Side-chain replacements in a nanobody against N-(5'-phosphoribosyl)anthranilate isomerase

The target is N-(5'-phosphoribosyl)anthranilate isomerase from Pseudomonadota: MAVANNEIVGTYRKPNDCSMAIRVKICGITRVEDALAAAHSGADAVGFVFWQHSARYVTAEKARDIIAALPPFLAKVGVYVDPDPDWVRETSSLAGLDLLQFHGDEPPAFCRQFTLPYIKAVRVRAGLDLLQYATFYKGASGLLLDTYVAGEPGGTGHAFDWDLIPQTLPLPLILSGGLHPGNVAEAIQRTQPWAVDVSSGVEVAKGIKDAGKIAALMQGVRNSERL

The starting nanobody, numbered sequentially along the chain: QVQLVESGGGLVQAGGSLRLSCAASGFTLPILNDHWYRQAPGKEREWVAAIYLSSGSTHYADSVKGRFTISRDNAKNTVYLQMNSLKPEDTAVYYCNVGALGEDEYIDNYWGQGTQVTVSA

Predicted complex (target, then binder):
């Protein structure tokens, strides 16, 4: 019988050289060359935004064409914000997704209605209780913490305090929000997540990735693994 | 500035009907969806119904499908929940939730204060 253990799930970093590699998702892919750059730099997943109000929105047909050009073993993630369930079914099937990311205020029952596994994103806010949130979404494959603070000038003038993230959680943690080559190693060192998720931090313009920044990000992730 | 005013709750016998309303005002960015949630004493808040403004589509939790109908009057910026064939297990505080376009590619969610529905046996 398998034993679910919060320490096992929340402590994915081991002292072994490569046994607990940090996974990387490059999100907001809009072009085939950017998806290929992510794959060739060693990213583990790419994300496609299926929310029409996003600057990084792509049609399911465009995502399908990009996905068809990718090498194997790369996870294909669809990103949704409080979506119509019919929209999720249409886009995920047409594009050929592996995983759903719900980035709105979708309740657990909403998230469970689909055949694909899902990760649940939460936004940082005052009074956020990540442990209780992980309990509410225990059916998810992971919890994505979005540290971006909308509507705050420069994020209040203070760096987000990664030490507020609990040492253990009952779900794998994906750290997101404001990550880039210059801060990713510190973020991993402080939080020891299962994965990091990066979008704007590797871009030259909204929805347009920079292969050099992706490579620099991956190097930062590799460097953090030796600490 | 943003206000959600829920009304229509009350005490009703099993088999009866109620119609809940949620009037929204003060929004400066587009409303994208409306939801109803409920919370019974000692239980977690659960989703009940949704309406999506762009498609007009409606969705319901299995426990209320066929008995509850969500609808919207766009002129009044008001969402409704028609609750028919009420059962004692429908007893809860009902909450309106409005998702509106936020800055930086997010949806901001706004909650009403809730209205009590009590269904007697």
């Amino acid at each position: 019988m398998a034993v679910a253990n919060n320490e096992i799930v929340g402590t994915y970093r081991k002292p072994n050289d490569c046994s607990m590699a940090i996974r990387v998702k490059i999100c907001g892919i809009t072009r085939v060359e950017d998806a290929l750059a992510a794959a060739h730099s060693g990213a583990d997943a790419v994300g496609f935004v299926f929310w029409q109000h996003s600057a990084r929105y792509v049609t399911a047909e465009k995502a399908r064409d990009i996905i068809a050009a990718l090498p194997p073993f790369l996870a294909k993630v669809g990103v949704y914000v409080d979506p119509d369930p019919d929209w999720v079914r249409e886009t995920s099937s047409l594009a050929g997704l592996d995983l759903l990311q719900f980035h709105g205020d979708e309740p657990p029952a909403f998230c469970r209605q689909f055949t694909l596994p899902y990760i649940k994103a939460v936004r940082v806010r005052a009074g956020l209780d990540l442990l209780q949130y992980a309990t509410f979404y225990k059916g998810a494959s992971g919890l994505l913490l979005d540290t971006y603070v909308a509507g705050e000038p420069g994020g209040t003038g203070h760096a987000f305090d990664w030490d507020l993230i609990p040492q253990t959680l009952p779900l794998p943690l994906i750290l997101s929000g404001g990550l880039h080559p210059g801060n990713v190693a510190e973020a991993i060192q402080r939080t020891q997540p299962w994965a990091v998720d990066v979008s704007s931090g590797v871009e030259v313009a909204k929805g347009i990735k920079d292969a050099g920044k992706i490579a620099a990000l991956m190097q930062g992730v590799r460097n953090s693994e030796r600490l | 500035q943003v206000q959600l005013v829920e009304s229509g709750g009350g005490l009703v016998q099993a088999g009866g009907s109620l119609r809940l309303s949620c009037a929204a005002s003060g929004f400066t960015l587009p409303i994208l969806n409306d939801h109803w949630y409920r919370q019974a004493p000692g239980k977690e808040r659960e989703w009940v119904a949704a309406i999506y403004l762009s498609s007009g589509s409606t969705h319901y939790a299995d426990s209320v499908k066929g008995r509850f109908t969500i609808s919207r009057d766009n002129a009044k910026n008001t969402v409704y929940l028609q609750m028919n064939s009420l059962k004692p297990e429908d007893t809860a505080v009902y909450y309106c939730n409005v998702g509106a376009l936020g800055e930086d590619e997010y949806i901001d969610n706004y909650w009403g204060q809730g209205t009590q529905v009590t269904v007697s046996a």

Every structure and every effect on binding described here is computed, not measured.

Step 1. What happens when the nanobody's leucine 101, in CDR3, is changed to isoleucine? Prediction: The variant is a poorer predicted binder than its parent, the starting design. Leu101 rests against the target's loop residues Trp51 and His53, whereas the isoleucine version has no reliable docked position. The two side chains are equal in size and similarly hydrophobic, so branching closer to the backbone may spoil the fit. Leucine stays.

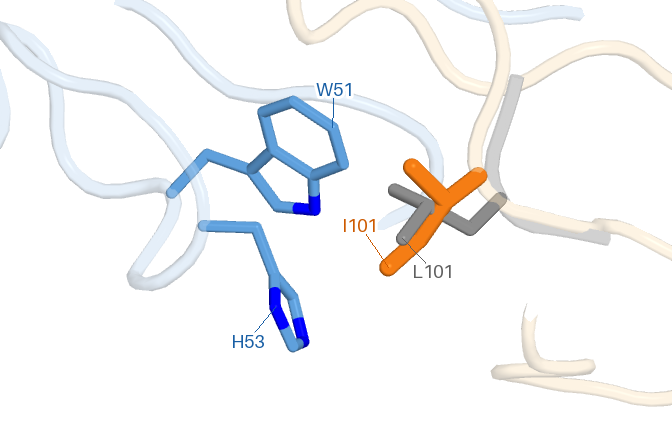
Leucine 101 (gray) to isoleucine (orange), with the target's Trp51 and His53 in blue. In every panel, a dashed line is a polar contact in that particular model; the discussion ignores those that don't recur across predictions.

Step 2. How does serine 57 to arginine, in CDR2, affect the design? Prediction: It is about as good a predicted binder as the parent. Ser57 hydrogen-bonds to the target's Asp84, while arginine instead lies against Asp86 and forms salt bridges with it and Glu90. Positive charge suits this acidic patch, but the new pairings may only offset the lost bond. The parent is unchanged.

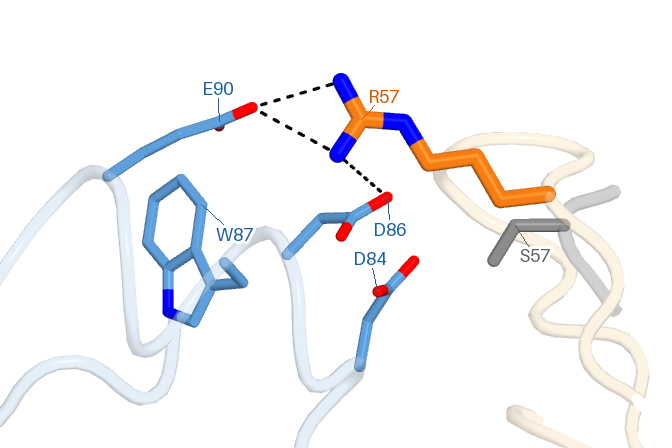
Serine 57 to arginine, with the target's Asp84, Asp86, Trp87 and Glu90.

Step 3. What comes of pairing serine 54 to proline in CDR2 with tyrosine 106 to phenylalanine in CDR3? Prediction: The result is a much better predicted binder. Nanobody position 54 makes no lasting target contact before or after. Tyr106 leans on the target's Arg123 and Tyr148 and hydrogen-bonds to Asp146; without the hydroxyl, Phe106 sits against Val81, His103 and Arg123. The backbone of the nanobody's Glu105 gains a hydrogen bond to the target's Trp51, although Glu105 and Leu101 stop packing on that ring and the nanobody's Ser55 loses its bond to Asp84. Phenylalanine may suit its less polar seat, and proline may stiffen CDR2, but their contributions cannot be separated. Both enter the new parent.

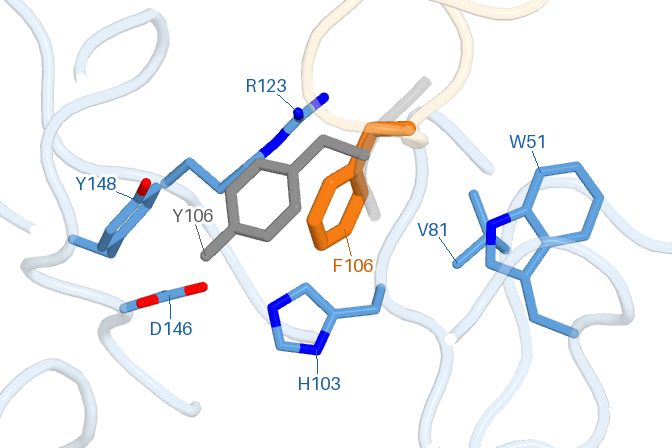
Tyrosine 106 to phenylalanine, with the target's Trp51, Val81, His103, Arg123, Asp146 and Tyr148.

Step 4. Next, what about tyrosine 52 to serine in CDR2, together with isoleucine 107 to histidine in CDR3? Prediction: This pair makes a far poorer predicted binder. In the parent, Tyr52 covers the target's Pro83, Asp84 and Pro85 and hydrogen-bonds to the Pro83 backbone, while Ile107 touches Trp51, Val81 and Asp82. The variant cannot be placed on the target with confidence. Losing the broad tyrosine ring or fitting a histidine ring at 107 could each be responsible. Neither is kept.

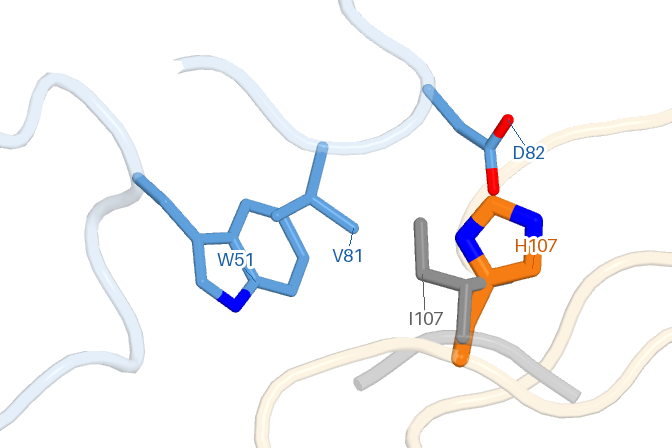
Isoleucine 107 to histidine, overlaid on the parent's pose, with the target's Trp51, Val81 and Asp82.

Step 5. What does isoleucine 107 to threonine do? Prediction: Threonine gives a better predicted binder. It keeps isoleucine's contacts with the target's Trp51 and Val81 and turns simple contact with Asp82 into a hydrogen bond. The nanobody's Leu101 also returns to Trp51. Threonine has the same branch point as isoleucine but carries a hydroxyl, which plausibly suits a spot where hydrophobic surface meets a carboxylate. This variant becomes the parent.

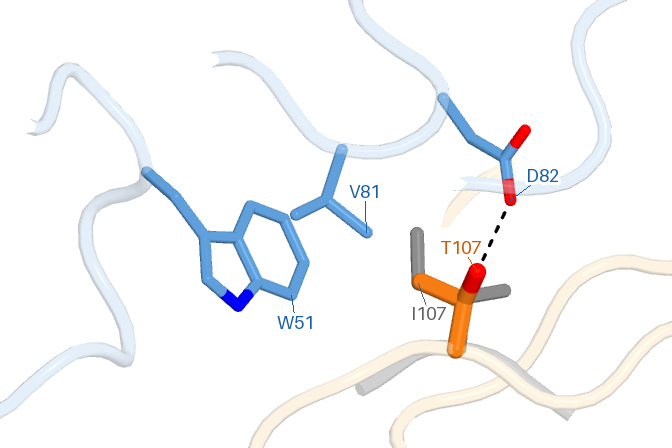
Isoleucine 107 to threonine, with the target's Trp51, Val81 and Asp82.

Step 6. In CDR1, what is the effect of leucine 32 to arginine? Prediction: The design becomes a much poorer predicted binder. The parent's Leu32 lies against the target's Trp51, but with arginine no dependable complex emerges. A long, charged side chain probably fits badly where a compact hydrophobic one meets the indole ring. The replacement is dropped.

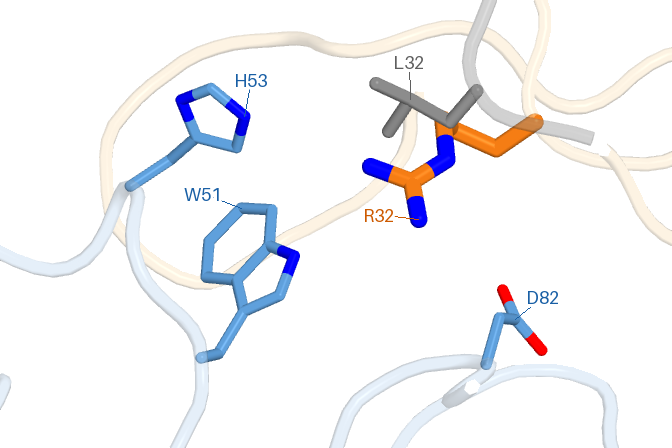
Leucine 32 to arginine, with the target's Trp51, His53 and Asp82.

Step 7. How do leucine 101 to phenylalanine and asparagine 109 to glycine, both in CDR3, fare together? Prediction: They yield a far poorer predicted binder. The parent has Leu101 against the target's Trp51 and His53, and Asn109 hydrogen-bonded to its Asp82 and Asp105. The variant's position on the target is uncertain. Phenylalanine may crowd the rings, while glycine removes a polar side chain and may loosen the loop; either could account for the drop. The parent stands.

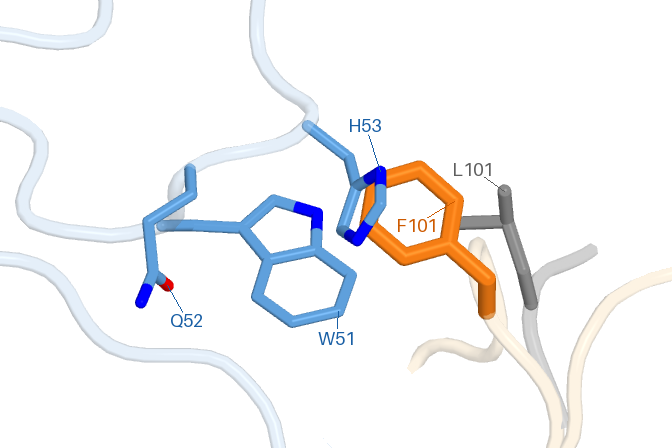
Leucine 101 to phenylalanine, overlaid on the parent's pose, with the target's Trp51, Gln52 and His53.

Step 8. And leucine 101 to serine? Prediction: Here the variant is a much poorer predicted binder than the parent. Leucine's packing against the target's Trp51 and His53 gives way to a complex with no well-defined arrangement. Serine is probably too short and polar to cover those rings. Taken with step 1, this suggests that both hydrophobic bulk and shape matter, and Leu101 remains.

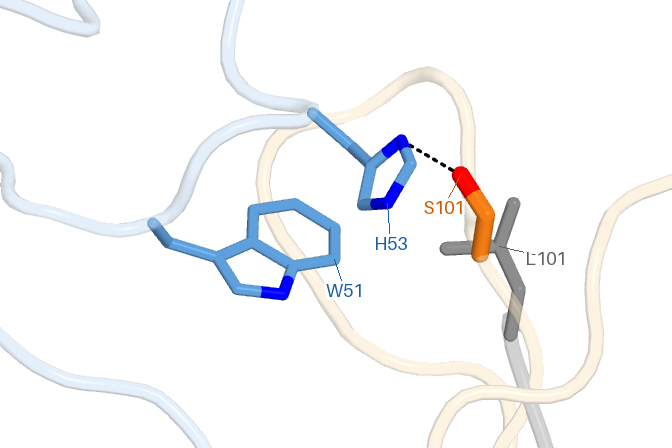
Leucine 101 to serine, with the target's Trp51 and His53.

Step 9. What follows from serine 57 to arginine combined with phenylalanine 106 to aspartate? Prediction: A far poorer predicted binder results. In this parent, Ser57 hydrogen-bonds to the target's Asp84 and Asp86, and Phe106 nestles against Val81, His103 and Arg123. The variant finds no convincing fit. Arg57 made little difference in step 2, so suspicion falls on swapping a hydrophobic ring for a small charged group, though that earlier comparison used a different parent. Both replacements are discarded.

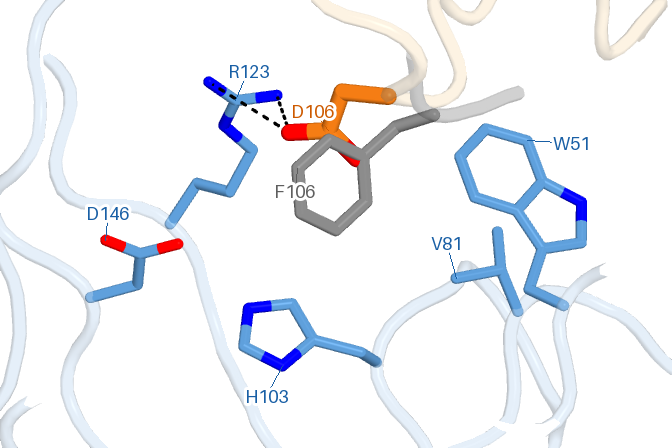
Phenylalanine 106 to aspartate, with the target's Trp51, Val81, His103, Arg123 and Asp146.

Step 10. Back in CDR1, how does leucine 32 to phenylalanine compare? Prediction: It is a poorer predicted binder. Leu32 touches the target's Trp51, and Phe32 reaches both Trp51 and His53, but the nanobody's Leu101 loses its contact with Trp51. The larger ring may be competing with Leu101 for the same surface. The parent keeps Leu32.

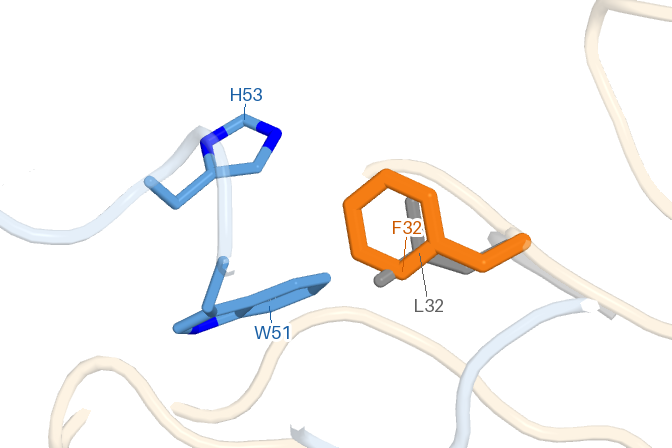
Leucine 32 to phenylalanine, with the target's Trp51 and His53.

Step 11. What if phenylalanine 106 is changed to glycine? Prediction: That leaves a much poorer predicted binder. Where Phe106 presses against the target's Val81, His103 and Arg123, glycine only grazes Trp51 and Val81. The nanobody's Asp104 also loses its salt bridge to Arg123. With no other replacement involved, this suggests that the ring both fills space at the interface and helps hold the neighboring part of CDR3 in place. Phe106 is retained.

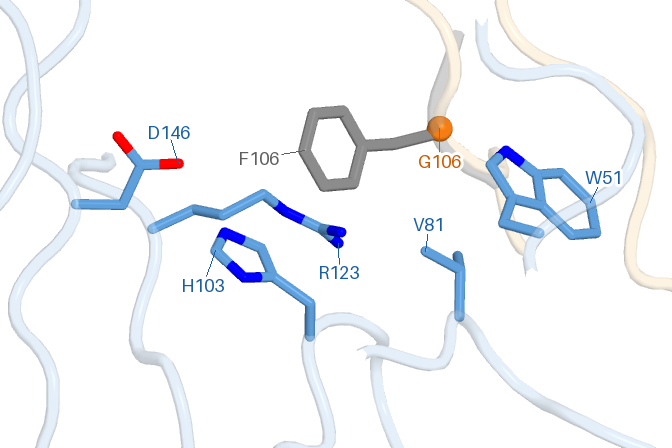
Phenylalanine 106 to glycine, with the target's Trp51, Val81, His103, Arg123 and Asp146.

Step 12. Where does asparagine 109 to arginine lead? Prediction: The arginine variant is a better predicted binder. Asn109 hydrogen-bonds to the target's Asp82 and Asp105, whereas Arg109 forms a salt bridge with Asp82 and lies along Asp105. A positive charge beside these acidic loop residues likely outweighs the loss of contact between the nanobody's Thr107 and the target's Val81. Arg109 is carried into the new parent.

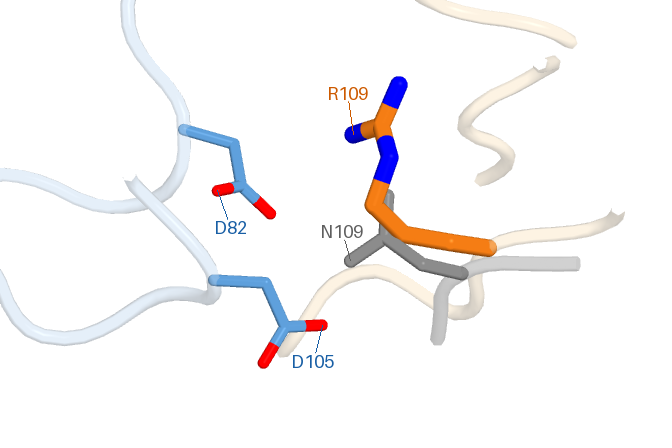
Asparagine 109 to arginine, with the target's Asp82 and Asp105.

Step 13. What is the outcome of serine 55 to aspartate in CDR2, along with phenylalanine 106 to tyrosine? Prediction: The combination is a far poorer predicted binder. In the parent, Ser55 just brushes the target's Asp84, and Phe106 sits on Val81, His103 and Arg123. No trustworthy binding arrangement appears for the variant. Asp55 could repel Asp84, and the restored hydroxyl may not fit phenylalanine's seat. Tyr106 did dock in the starting design, with partly different contacts, so the cause remains open. Neither replacement goes forward.

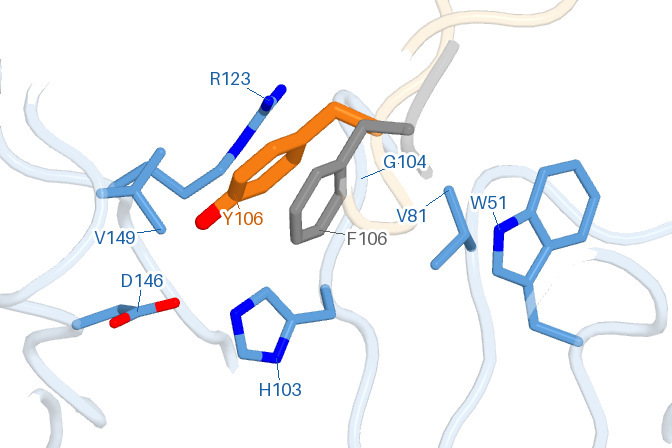
Phenylalanine 106 to tyrosine, overlaid on the parent's pose, with the target's Trp51, Val81, His103, Gly104, Arg123, Asp146 and Val149.

Step 14. How does the design respond to tyrosine 52 to leucine? Prediction: It becomes a much poorer predicted binder. Tyr52 spans the target's Pro83, Asp84 and Pro85, where a loop runs into a helix, and the leucine variant cannot be reliably positioned. Aromatic rings stack well against prolines, so hydrophobic character alone is probably not enough here. Tyrosine stays.

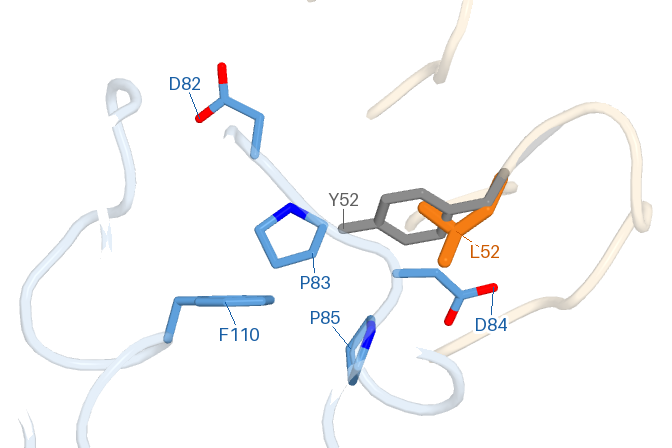
Tyrosine 52 to leucine, overlaid on the parent's pose, with the target's Asp82, Pro83, Asp84, Pro85 and Phe110.

Step 15. What does glutamate 105 to tryptophan, in CDR3, bring? Prediction: The variant is a poorer predicted binder. Trp105 preserves glutamate's backbone hydrogen bond to the target's Trp51 and adds packing against His53. The nanobody's His59 and Asp104 also pick up contacts with the target's Asp86 and Ala150, respectively. These added contacts do not explain the decline. Glu105 is kept.

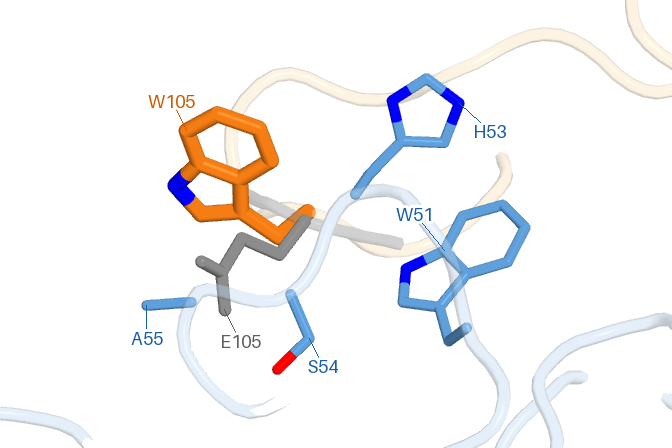
Glutamate 105 to tryptophan, with the target's Trp51, His53, Ser54 and Ala55.

The best design overall comes from step 12 and carries serine 54 to proline, tyrosine 106 to phenylalanine, isoleucine 107 to threonine and asparagine 109 to arginine. It is a much better predicted binder than the start, with a confidently modelled interface.

Its sequence is: QVQLVESGGGLVQAGGSLRLSCAASGFTLPILNDHWYRQAPGKEREWVAAIYLPSGSTHYADSVKGRFTISRDNAKNTVYLQMNSLKPEDTAVYYCNVGALGEDEFTDRYWGQGTQVTVSA

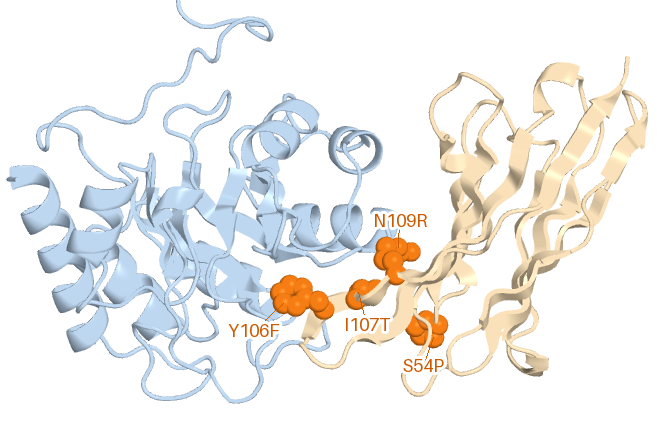
The final complex, with the target in pale blue, the nanobody in pale orange and the side chains that differ from the start as orange spheres.

Against this target, the predictions favor well-fitted hydrophobic side chains: leucines at nanobody positions 32 and 101 beside the target's Trp51, tyrosine at 52 across its Pro83 to Pro85, and phenylalanine at 106 against its Val81, His103 and Arg123, a residue that arrived together with Pro54.

Around these, they favor hydrogen-bond donors and complementary charges. The nanobody's Ser57 and His59 meet the target's Asp84, its Asp104 pairs with Arg123, and its Glu105 backbone bonds to Trp51. Near the target's Asp82, threonine at 107 and arginine at 109 each improve predicted binding, although Thr107 is not among the final design's main contacts.

The predictions argue against reshaping or shrinking Leu101, putting charge or extra bulk at 32, removing the rings at 52 or 106, and placing tryptophan at 105. An added contact or salt bridge does not by itself make a better predicted binder.